# Editing a nanobody against an RNA 2',3'-cyclic phosphodiesterase

Our target is an RNA 2',3'-cyclic phosphodiesterase from the Bacteroidota/Chlorobiota group: MASVRTFIAFDTPEAIRQSIMAFQSELRKSGADVRWESPDKFHVTIKFLGNVDESRLPGLTRQIQSACENHRSFEIWYRGAGGFPDLKHPRVIWLGCENEDGTLARIKSSLDALLLPDGFEIEERPFRPHITLGRIRSPKGLHHLTPKLENLTFEPQMGTIREVLVVKSVLRPQGAAYTVLSSIQLQS

Our starting nanobody, numbered sequentially rather than by an antibody scheme, is: QVQLVESGGGLVQPGGSLRLSCAASGFTLSDFEVNWYRQVPGQGLEWVTSIGVYGTARYADSVKGRFTVSRDNPKSTVSLQMNSLKPEDTGVYYCMAESLEDSLYYHWGQGTQVTVSS

Co-folded model of the target and the binder:
Amino acid sequence: MASVRTFIAFDTPEAIRQSIMAFQSELRKSGADVRWESPDKFHVTIKFLGNVDESRLPGLTRQIQSACENHRSFEIWYRGAGGFPDLKHPRVIWLGCENEDGTLARIKSSLDALLLPDGFEIEERPFRPHITLGRIRSPKGLHHLTPKLENLTFEPQMGTIREVLVVKSVLRPQGAAYTVLSSIQLQS
Amino acid sequence: QVQLVESGGGLVQPGGSLRLSCAASGFTLSDFEVNWYRQVPGQGLEWVTSIGVYGTARYADSVKGRFTVSRDNPKSTVSLQMNSLKPEDTGVYYCMAESLEDSLYYHWGQGTQVTVSS
């Protein structure tokens, strides 16, 4: 009640979501001990804010809108797959995302700059936009999964992103539950 | 083996101070944002403070100015200095470490009791 876990993200276009579901289905055949993300949760996080006092959300939402609203709709290439921190001992299995014209990076920079005075750190590591496909629970079966990631090809696909989302995250033992709090339309 | 362990709780009078510690083993705490939550009797879990990977602290309005969070990455610890304690600060305090790359990758501690009472 007093706080809301919040992040800023964009959703996955439906046709791309279906392609990712098919790719994830092939990875599931490895039998690895993975908690695979539900396709309705496929998204790209731009900035994680963490806990925010509920009373501050209206003001922060206006700041987020201000940071985003003058940026244009942009294209995302969905391509490549891997693991964080690496494929040797991954904790997260991901699908890669790339925006070639720099718009996403500029949105990220605008958010970082505008939100810094409110105590939201700027990450010094490179921004690595991605979709989380699954979270490794144990090393069981990992030796079957890793070759699939190296050898299976996700046919590169392009989507257009027209809005940025403010999302609530509720922590649960089996994974977070997400609710969209606000949508910010980008310019055409 | 991945662990977070809180310590430093206890009974104090109103206006008193306590220093809580959250110690990590089995993983690199320096890569994680660390959060303090408290379970208040008769209420749900309440966020208290967060300290980012680079040391930037954020506080709930109810504790701002009274509590100070800090991290000591070489020792794999986060500390919560609690001053000017009030009866409403009573609860079980939990630390939680959360990965910056994915909000679902987190570790919870077991909790430490803080009681502020005359």
């Amino acid at each position: 009640m007093a706080s809301v876990r919040t992040f800023i993200a964009f959703d996955t276009p439906e046709a791309i979501r279906q392609s990712i579901m098919a790719f994830q289905s092939e990875l599931r055949k490895s039998g690895a001990d993975v908690r695979w993300e539900s396709p309705d949760k496929f998204h790209v996080t731009i900035k994680f804010l963490g806990n925010v006092d509920e009373s501050r959300l209206p003001g922060l939402t206006r700041q987020i809108q201000s940071a985003c609203e003058n940026h244009r709709s942009f294209e995302i290439w969905y391509r490549g797959a891997g693991g964080f921190p690496d494929l040797k001992h991954p904790r997260v299995i991901w699908l890669g995302c790339e925006n070639e014209d720099g718009t996403l990076a500029r949105i990220k920079s605008s958010l970082d700059a505008l939100l810094l005075p409110d105590g939201f750190e700027i990450e010094e590591r490179p921004f690595r936009p991605h979709i989380t496909l699954g979270r490794i629970r144990s090393p069981k079966g990992l030796h079957h999964l890793t070759p699939k990631l190296e050898n299976l090809t996700f046919e590169p696909q392009m989507g257009t992103i027209r809005e940025v989302l403010v999302v609530k995250s509720v922590l649960r033992p089996q994974g977070a539950a997400y609710t969209v709090l606000s949508s910010i339309q980008l310019q055409s | 083996q991945v662990q977070l362990v809180e310590s430093g709780g206890g009974l104090v009078q109103p206006g008193g101070s306590l220093r809580l510690s959250c110690a990590a083993s089995g993983f690199t705490l320096s890569d994680f944002e660390v959060n303090w939550y408290r379970q208040v009797p008769g209420q749900g879990l309440e966020w208290v403070t967060s300290i980012g990977v680079y040391g930037t602290a954020r506080y709930a309005d109810s504790v701002k100015g009274r509590f100070t969070v800090s991290r000591d990455n070489p020792k794999s610890t986060v500390s919560l200095q609690m001053n000017s304690l009030k009866p409403e600060d009573t609860g079980v305090y939990y630390c939680m470490a959360e990965s910056l790359e994915d909000s679902l990758y987190y570790h919870w501690g077991q909790g430490t009791q803080v009681t502020v009472s005359s």

All the structures and binding effects here are computed predictions, and none is a laboratory measurement.

## T56→N/M96→Y

We begin with T56→N in CDR2 and M96→Y in CDR3, and predicted affinity decreases sharply. Binder T56 rests against the target's G119 and E121, hydrogen-bonding to E121, while M96 only grazes target R5 and L171. The mutant cannot be placed reliably, and either edit could be responsible.

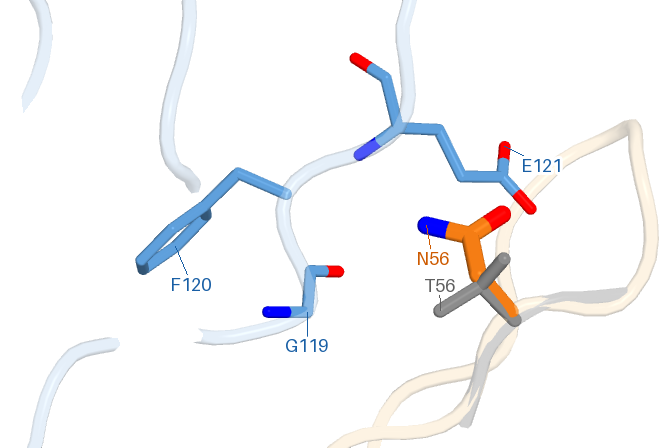
T56→N, laid onto the earlier pose near target G119, F120 and E121, with the old side chain gray, the new one orange and the target's residues blue. Each close-up shows one of several predicted models, with close polar atoms joined by dashes; the text follows the consensus of the predictions, so the two can differ.

## T56→R

T56→R on its own gives a large predicted loss, again without a dependable binding position. You might expect arginine to pair with target E121, but threonine already meets it at close range. A long side chain probably fits this snug spot poorly. The starting design remains the current lead.

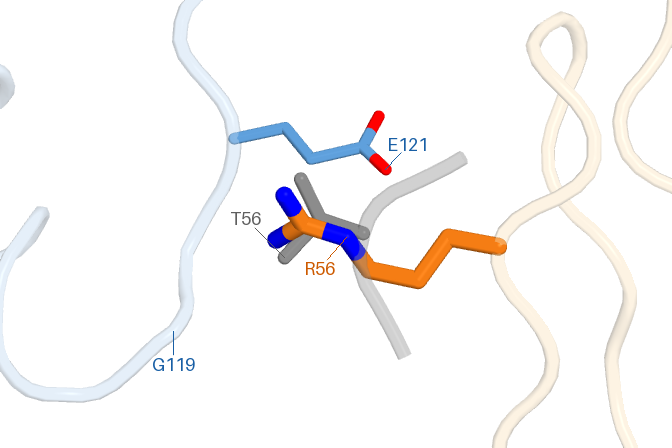
T56→R beside target G119 and E121.

## G52→K/D102→F

With G52→K in CDR2 and D102→F in CDR3, predicted affinity falls steeply. Binder G52 just brushes target E121, whereas D102 hydrogen-bonds to target T132 and forms a salt bridge with R135. Lysine may crowd the first site, and phenylalanine cannot make the polar bonds at the second. No trustworthy complex emerges to separate these explanations.

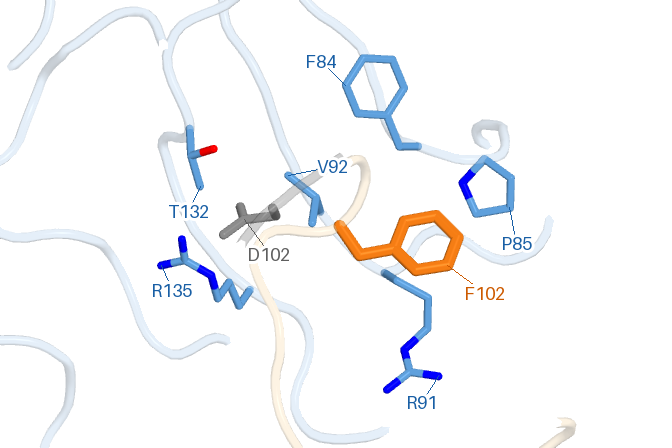
D102→F among target F84, P85, R91, V92, T132 and R135.

## E101→L

Next is E101→L in CDR3, and predicted affinity increases. The glutamate touches target F84 and forms salt bridges with R125 and R128. Leucine gives these up and lies against the target's loop residues E123 and R125. Exposed salt bridges often contribute little, because water competes for both charges, so covering the carbon stems of those side chains may be worth more. This mutant becomes the current lead.

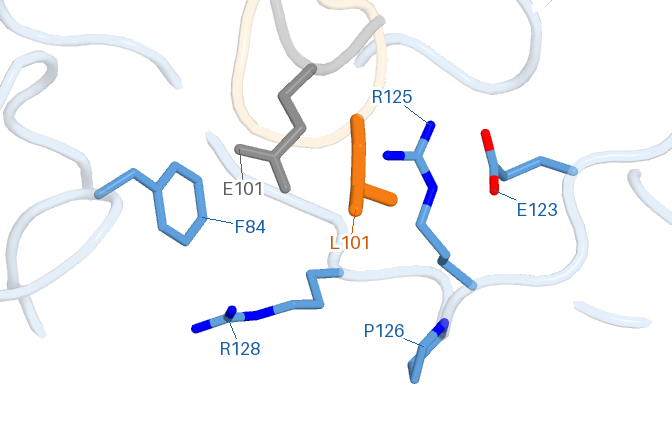
E101→L with target F84, E123, R125, P126 and R128.

## D31→Q

D31→Q, in CDR1, brings a predicted loss. Both side chains make only marginal contact with target R125, so the contacts do not explain it. Perhaps the aspartate's charge attracts that arginine from a distance. We keep D31.

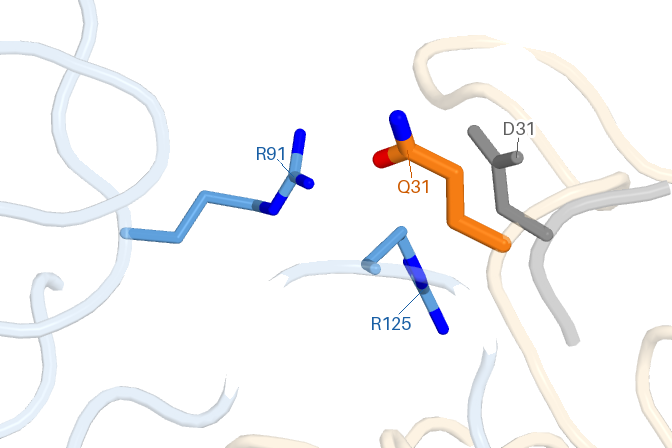
D31→Q near target R91 and R125.

## V53→L/Y106→V

Pairing V53→L in CDR2 with Y106→V in CDR3 leaves predicted affinity essentially unchanged. Binder position 53 binds target E121 through its backbone, which leucine does just as valine does. At 106, valine retains only a trace of the tyrosine's contact with target L171. Both positions seem tolerant, unless the effects cancel, and neither edit is carried forward.

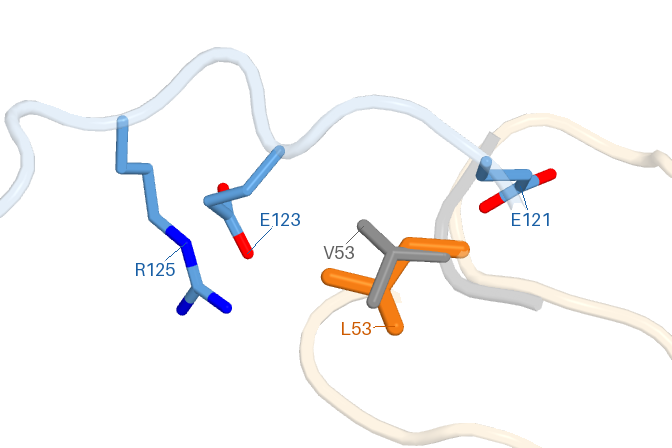
V53→L alongside target E121, E123 and R125.

## Y59→F

Predicted affinity decreases with Y59→F in CDR2. The tyrosine skims target D53, and phenylalanine has no consistent contact with the target. Since only a hydroxyl is removed, that group may help at the rim or steady the nanobody itself, though the contacts say little. Y59 stays.

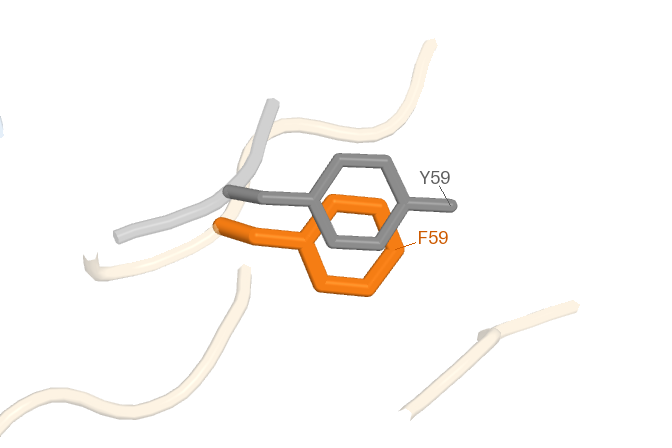
Y59→F, with no target residue close enough to be drawn.

## Y54→M/E98→D

For Y54→M in CDR2 with E98→D in CDR3, we see a large predicted loss. Binder Y54 lies along target E121, E123 and E124, hydrogen-bonding to E123 and to the backbone of E124. Binder E98 forms a salt bridge with target R5 and leans on F48. Methionine lacks the ring and hydroxyl, and aspartate shortens the acid's reach. The mutant's placement is uncertain, and we cannot divide the blame.

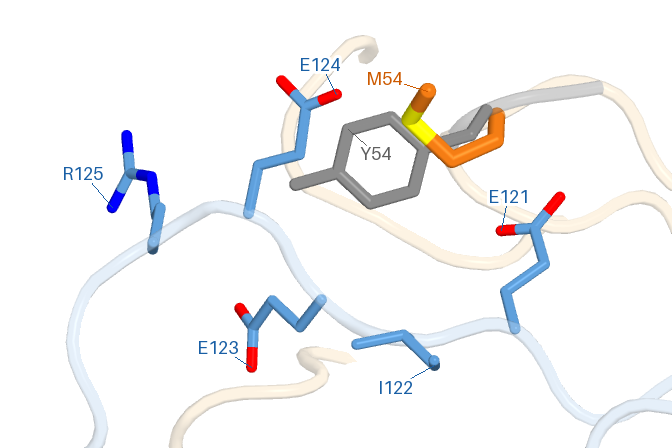
Y54→M beside target residues E121 through R125.

## L100→P

L100→P, in CDR3, produces a large predicted gain. Leucine scarcely reaches target F48, and proline makes only light contact with F48, E123 and R125. But look at the other binder residues: D31 gains a backbone hydrogen bond with target R125, S103 bonds to target H130, and L104 meets target F84, while Y105 leaves target R91. Proline restricts the backbone, so it plausibly holds CDR3 in a favorable shape. The current lead now carries P100 and L101.

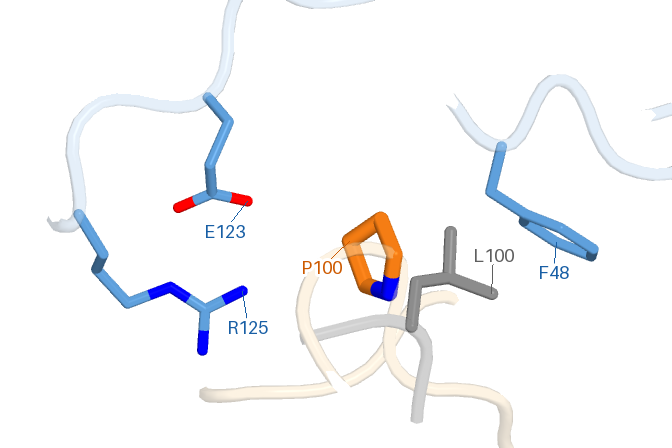
L100→P near target F48, E123 and R125.

## E33→K

When we reverse a charge in CDR1 with E33→K, predicted affinity drops heavily. The glutamate only brushes target F48 and G50, and the lysine mutant has no credible docked position. Such slight contacts do not account for the result, although a positive charge may be unwelcome on this arginine-rich face.

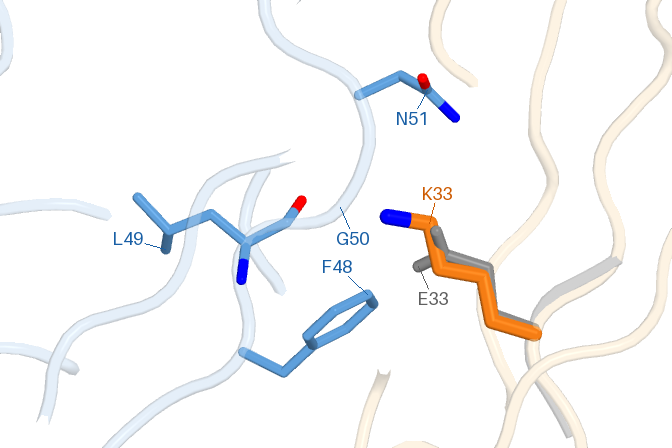
E33→K, laid onto the earlier pose near target F48, L49, G50 and N51.

## E98→L

The predicted loss from E98→L is large. Leucine keeps the contact with target F48 but cannot form the salt bridge to R5. The nanobody shifts, losing the bonds from its D31 to target R125 and from its S103 to target H130, while its residues 104 to 106 find other contacts. The charge pair appears to help position CDR3, so E98 stays.

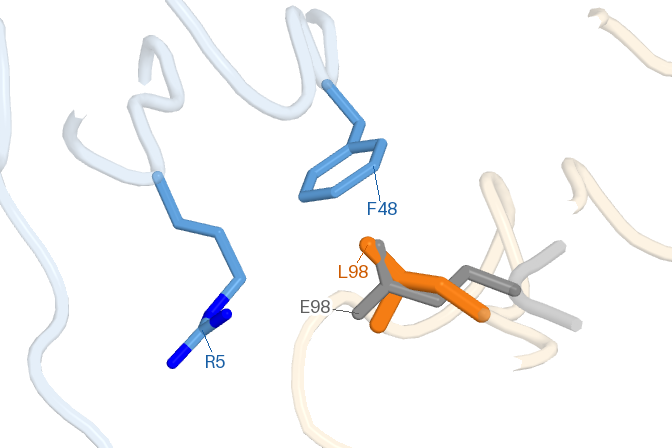
E98→L with target R5 and F48.

## D31→S/P100→D

Combining D31→S with P100→D decreases predicted affinity greatly and leaves the binding position unresolved. In the current lead, D31 has both a backbone hydrogen bond and a salt bridge with target R125. Serine removes that charge, while aspartate at 100 releases proline's restraint and puts an acid near target F48 and E123. Either could be costly.

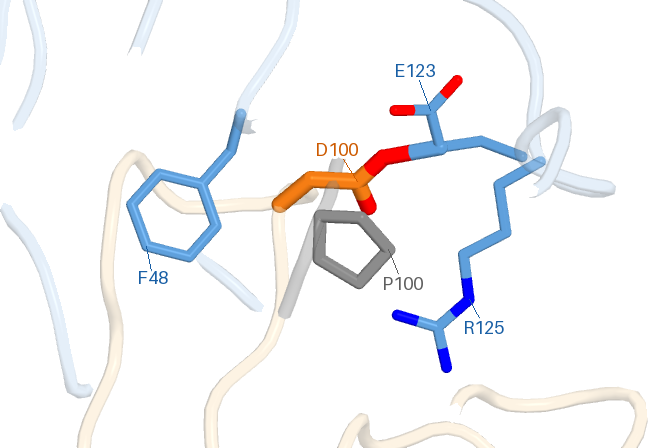
P100→D near target F48, E123 and R125.

## G52→R/Y106→D

G52→R/Y106→D results in a steep predicted loss. Where glycine hardly meets target E121, arginine lies against F120 and E121 and hydrogen-bonds to the backbone of L49. However, binder R58 loses its own bond to that backbone, suggesting that the arginines compete. Meanwhile, aspartate at 106 gives up the tyrosine's contact with target R91, and binder L104 leaves target F84 and P85. New contacts can displace old ones, though neither edit is isolated here.

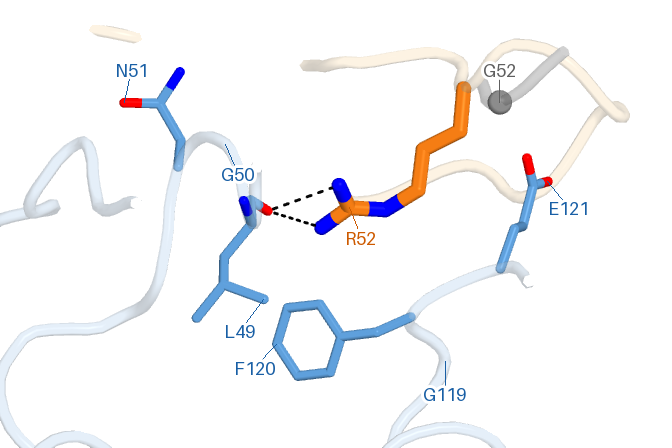
G52→R among target L49, G50, N51, G119, F120 and E121.

## E98→M

With E98→M, predicted affinity decreases markedly. Methionine touches both target R5 and F48, yet offers no charge for a salt bridge. As with leucine, the nanobody shifts, and its D31 and S103 lose their bonds to target R125 and H130. Together, these mutants suggest that filling the space is not enough: position 98 needs an acid.

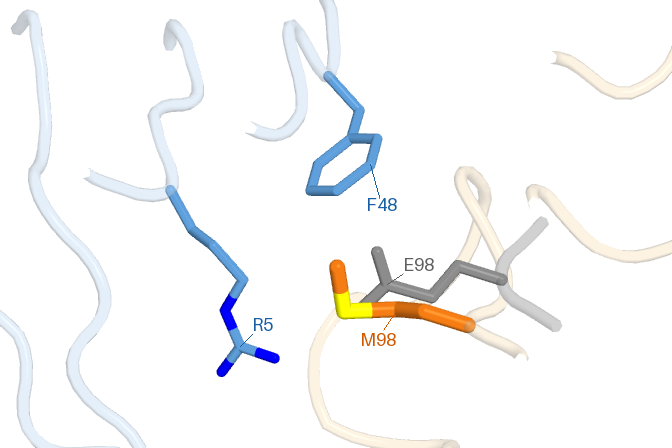
E98→M with target R5 and F48.

## E98→D/L104→E

E98→D/L104→E, both in CDR3, yields a predicted gain. Aspartate preserves the salt bridge to target R5 and the contact with F48. Position 104 changes neighborhoods as the pose shifts: leucine sits against target F84, P85, R91 and V92, whereas glutamate forms salt bridges with R35, K41 and R135 and hydrogen-bonds to the backbone of A176. That basic cluster seems to outweigh the target's nearby acidic E37.

Binder D102 also pairs with target R135, and binder S103 exchanges target H130 and T132 for R5 and Y178. The new charge pairs are an appealing explanation, but the edits arrive together, and both enter the current lead.

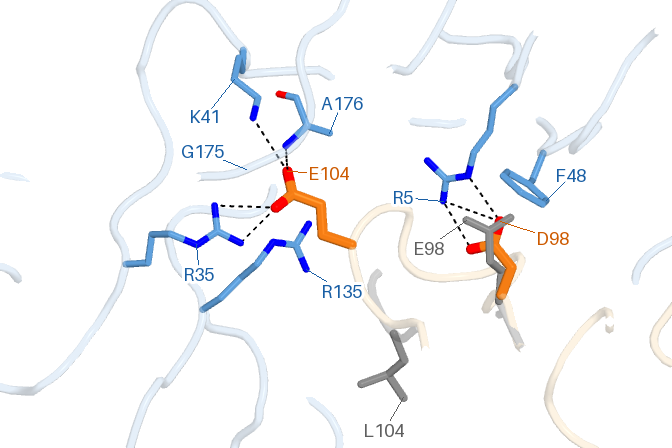
L104→E and E98→D, with the old binder laid onto the new pose, near target R5, R35, K41, F48, R135, G175 and A176.

## S103→F

For S103→F in CDR3, predicted affinity decreases. Phenylalanine keeps the backbone hydrogen bond to target R5 and adds contact with R5, F7, T45 and F48. It loses serine's hydrogen bond to target Y178, which binder E104 takes up while leaving target G175. A small polar group apparently suits this site better than a bulky ring, and we keep serine.

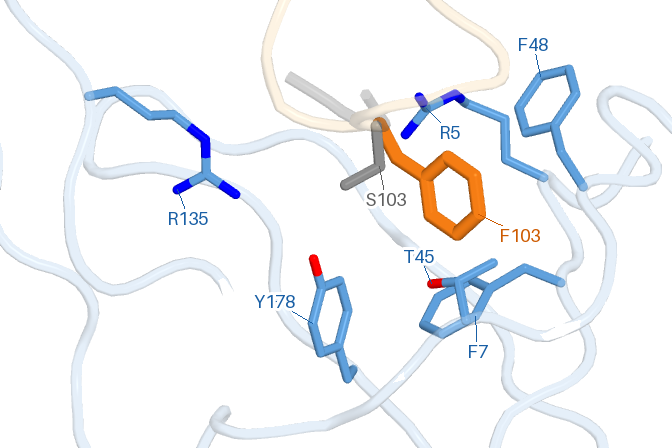
S103→F among target R5, F7, T45, F48, R135 and Y178.

## R58→H/E104→L

A large predicted loss follows R58→H in CDR2 with E104→L, and the complex cannot be modelled with confidence. Binder R58 hydrogen-bonds to the backbone of target L49 and N51 and lies against G119 and F120, a span histidine probably cannot cover. Leucine at 104 removes the charge facing target R35, K41 and R135. Earlier leads dock with L104, though alongside E98, so we cannot simply blame the leucine.

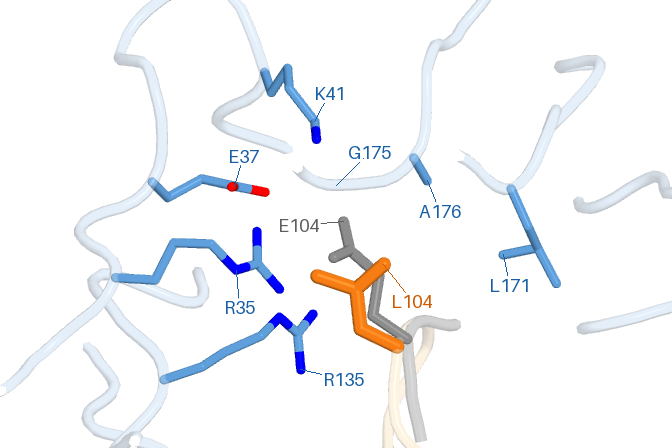
E104→L, laid onto the earlier pose near target R35, E37, K41, R135, L171, G175 and A176.

## N35→Y/E104→L

Joining N35→Y in CDR1 to E104→L also lowers predicted affinity drastically, with no reliable placement. Binder N35 hydrogen-bonds to target N51, and tyrosine may be too large to take its place. Position 104 again loses the acid behind its salt bridges. The individual costs remain unknown, and the current lead stands.

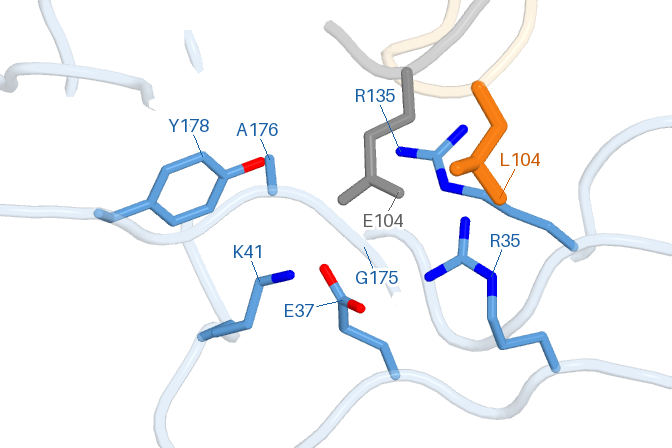
E104→L, laid onto the earlier pose near target R35, E37, K41, R135, G175, A176 and Y178.

## The resulting design

The best design overall carries E98→D/L100→P/E101→L/L104→E, all in CDR3. Its interface is confidently modelled, and its predicted affinity is far above that of the starting design.

Its sequence is: QVQLVESGGGLVQPGGSLRLSCAASGFTLSDFEVNWYRQVPGQGLEWVTSIGVYGTARYADSVKGRFTVSRDNPKSTVSLQMNSLKPEDTGVYYCMADSPLDSEYYHWGQGTQVTVSS

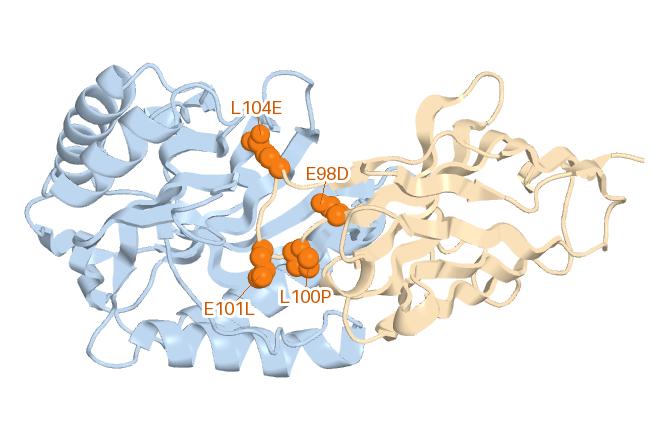
The whole final complex, with the target pale blue, the binder pale orange and the side chains that differ from the start as orange spheres.

## What this target wants

The predictions favor a CDR3 with acids facing the target's basic residues. Binder position 98 needs one for target R5, and E104 and D102 reach the region around target R135, although their support comes only from combined edits. Between them, the predictions prefer proline at 100, probably for loop shape, leucine at 101 against target E123 and R125, and a small polar serine at 103.

They also favor preserving the binder's CDR2, where residues 53 to 56 hydrogen-bond to target E121, Y54 covers the adjoining loop, and R58 reaches the backbone of target L49 and N51. Binder N35 and the framework's Y37 and W47 gather around target N51. Keep binder D31 near target R125, and keep Y59.

As for what to avoid, the modelled losses argue against uncharged hydrophobic replacements at binder 98, phenylalanine at 103, lysine at 33 and arginine at 56, and less directly against long basic side chains at 52. On this surface, the predictions favor well-placed charges and a restrained loop over added bulk.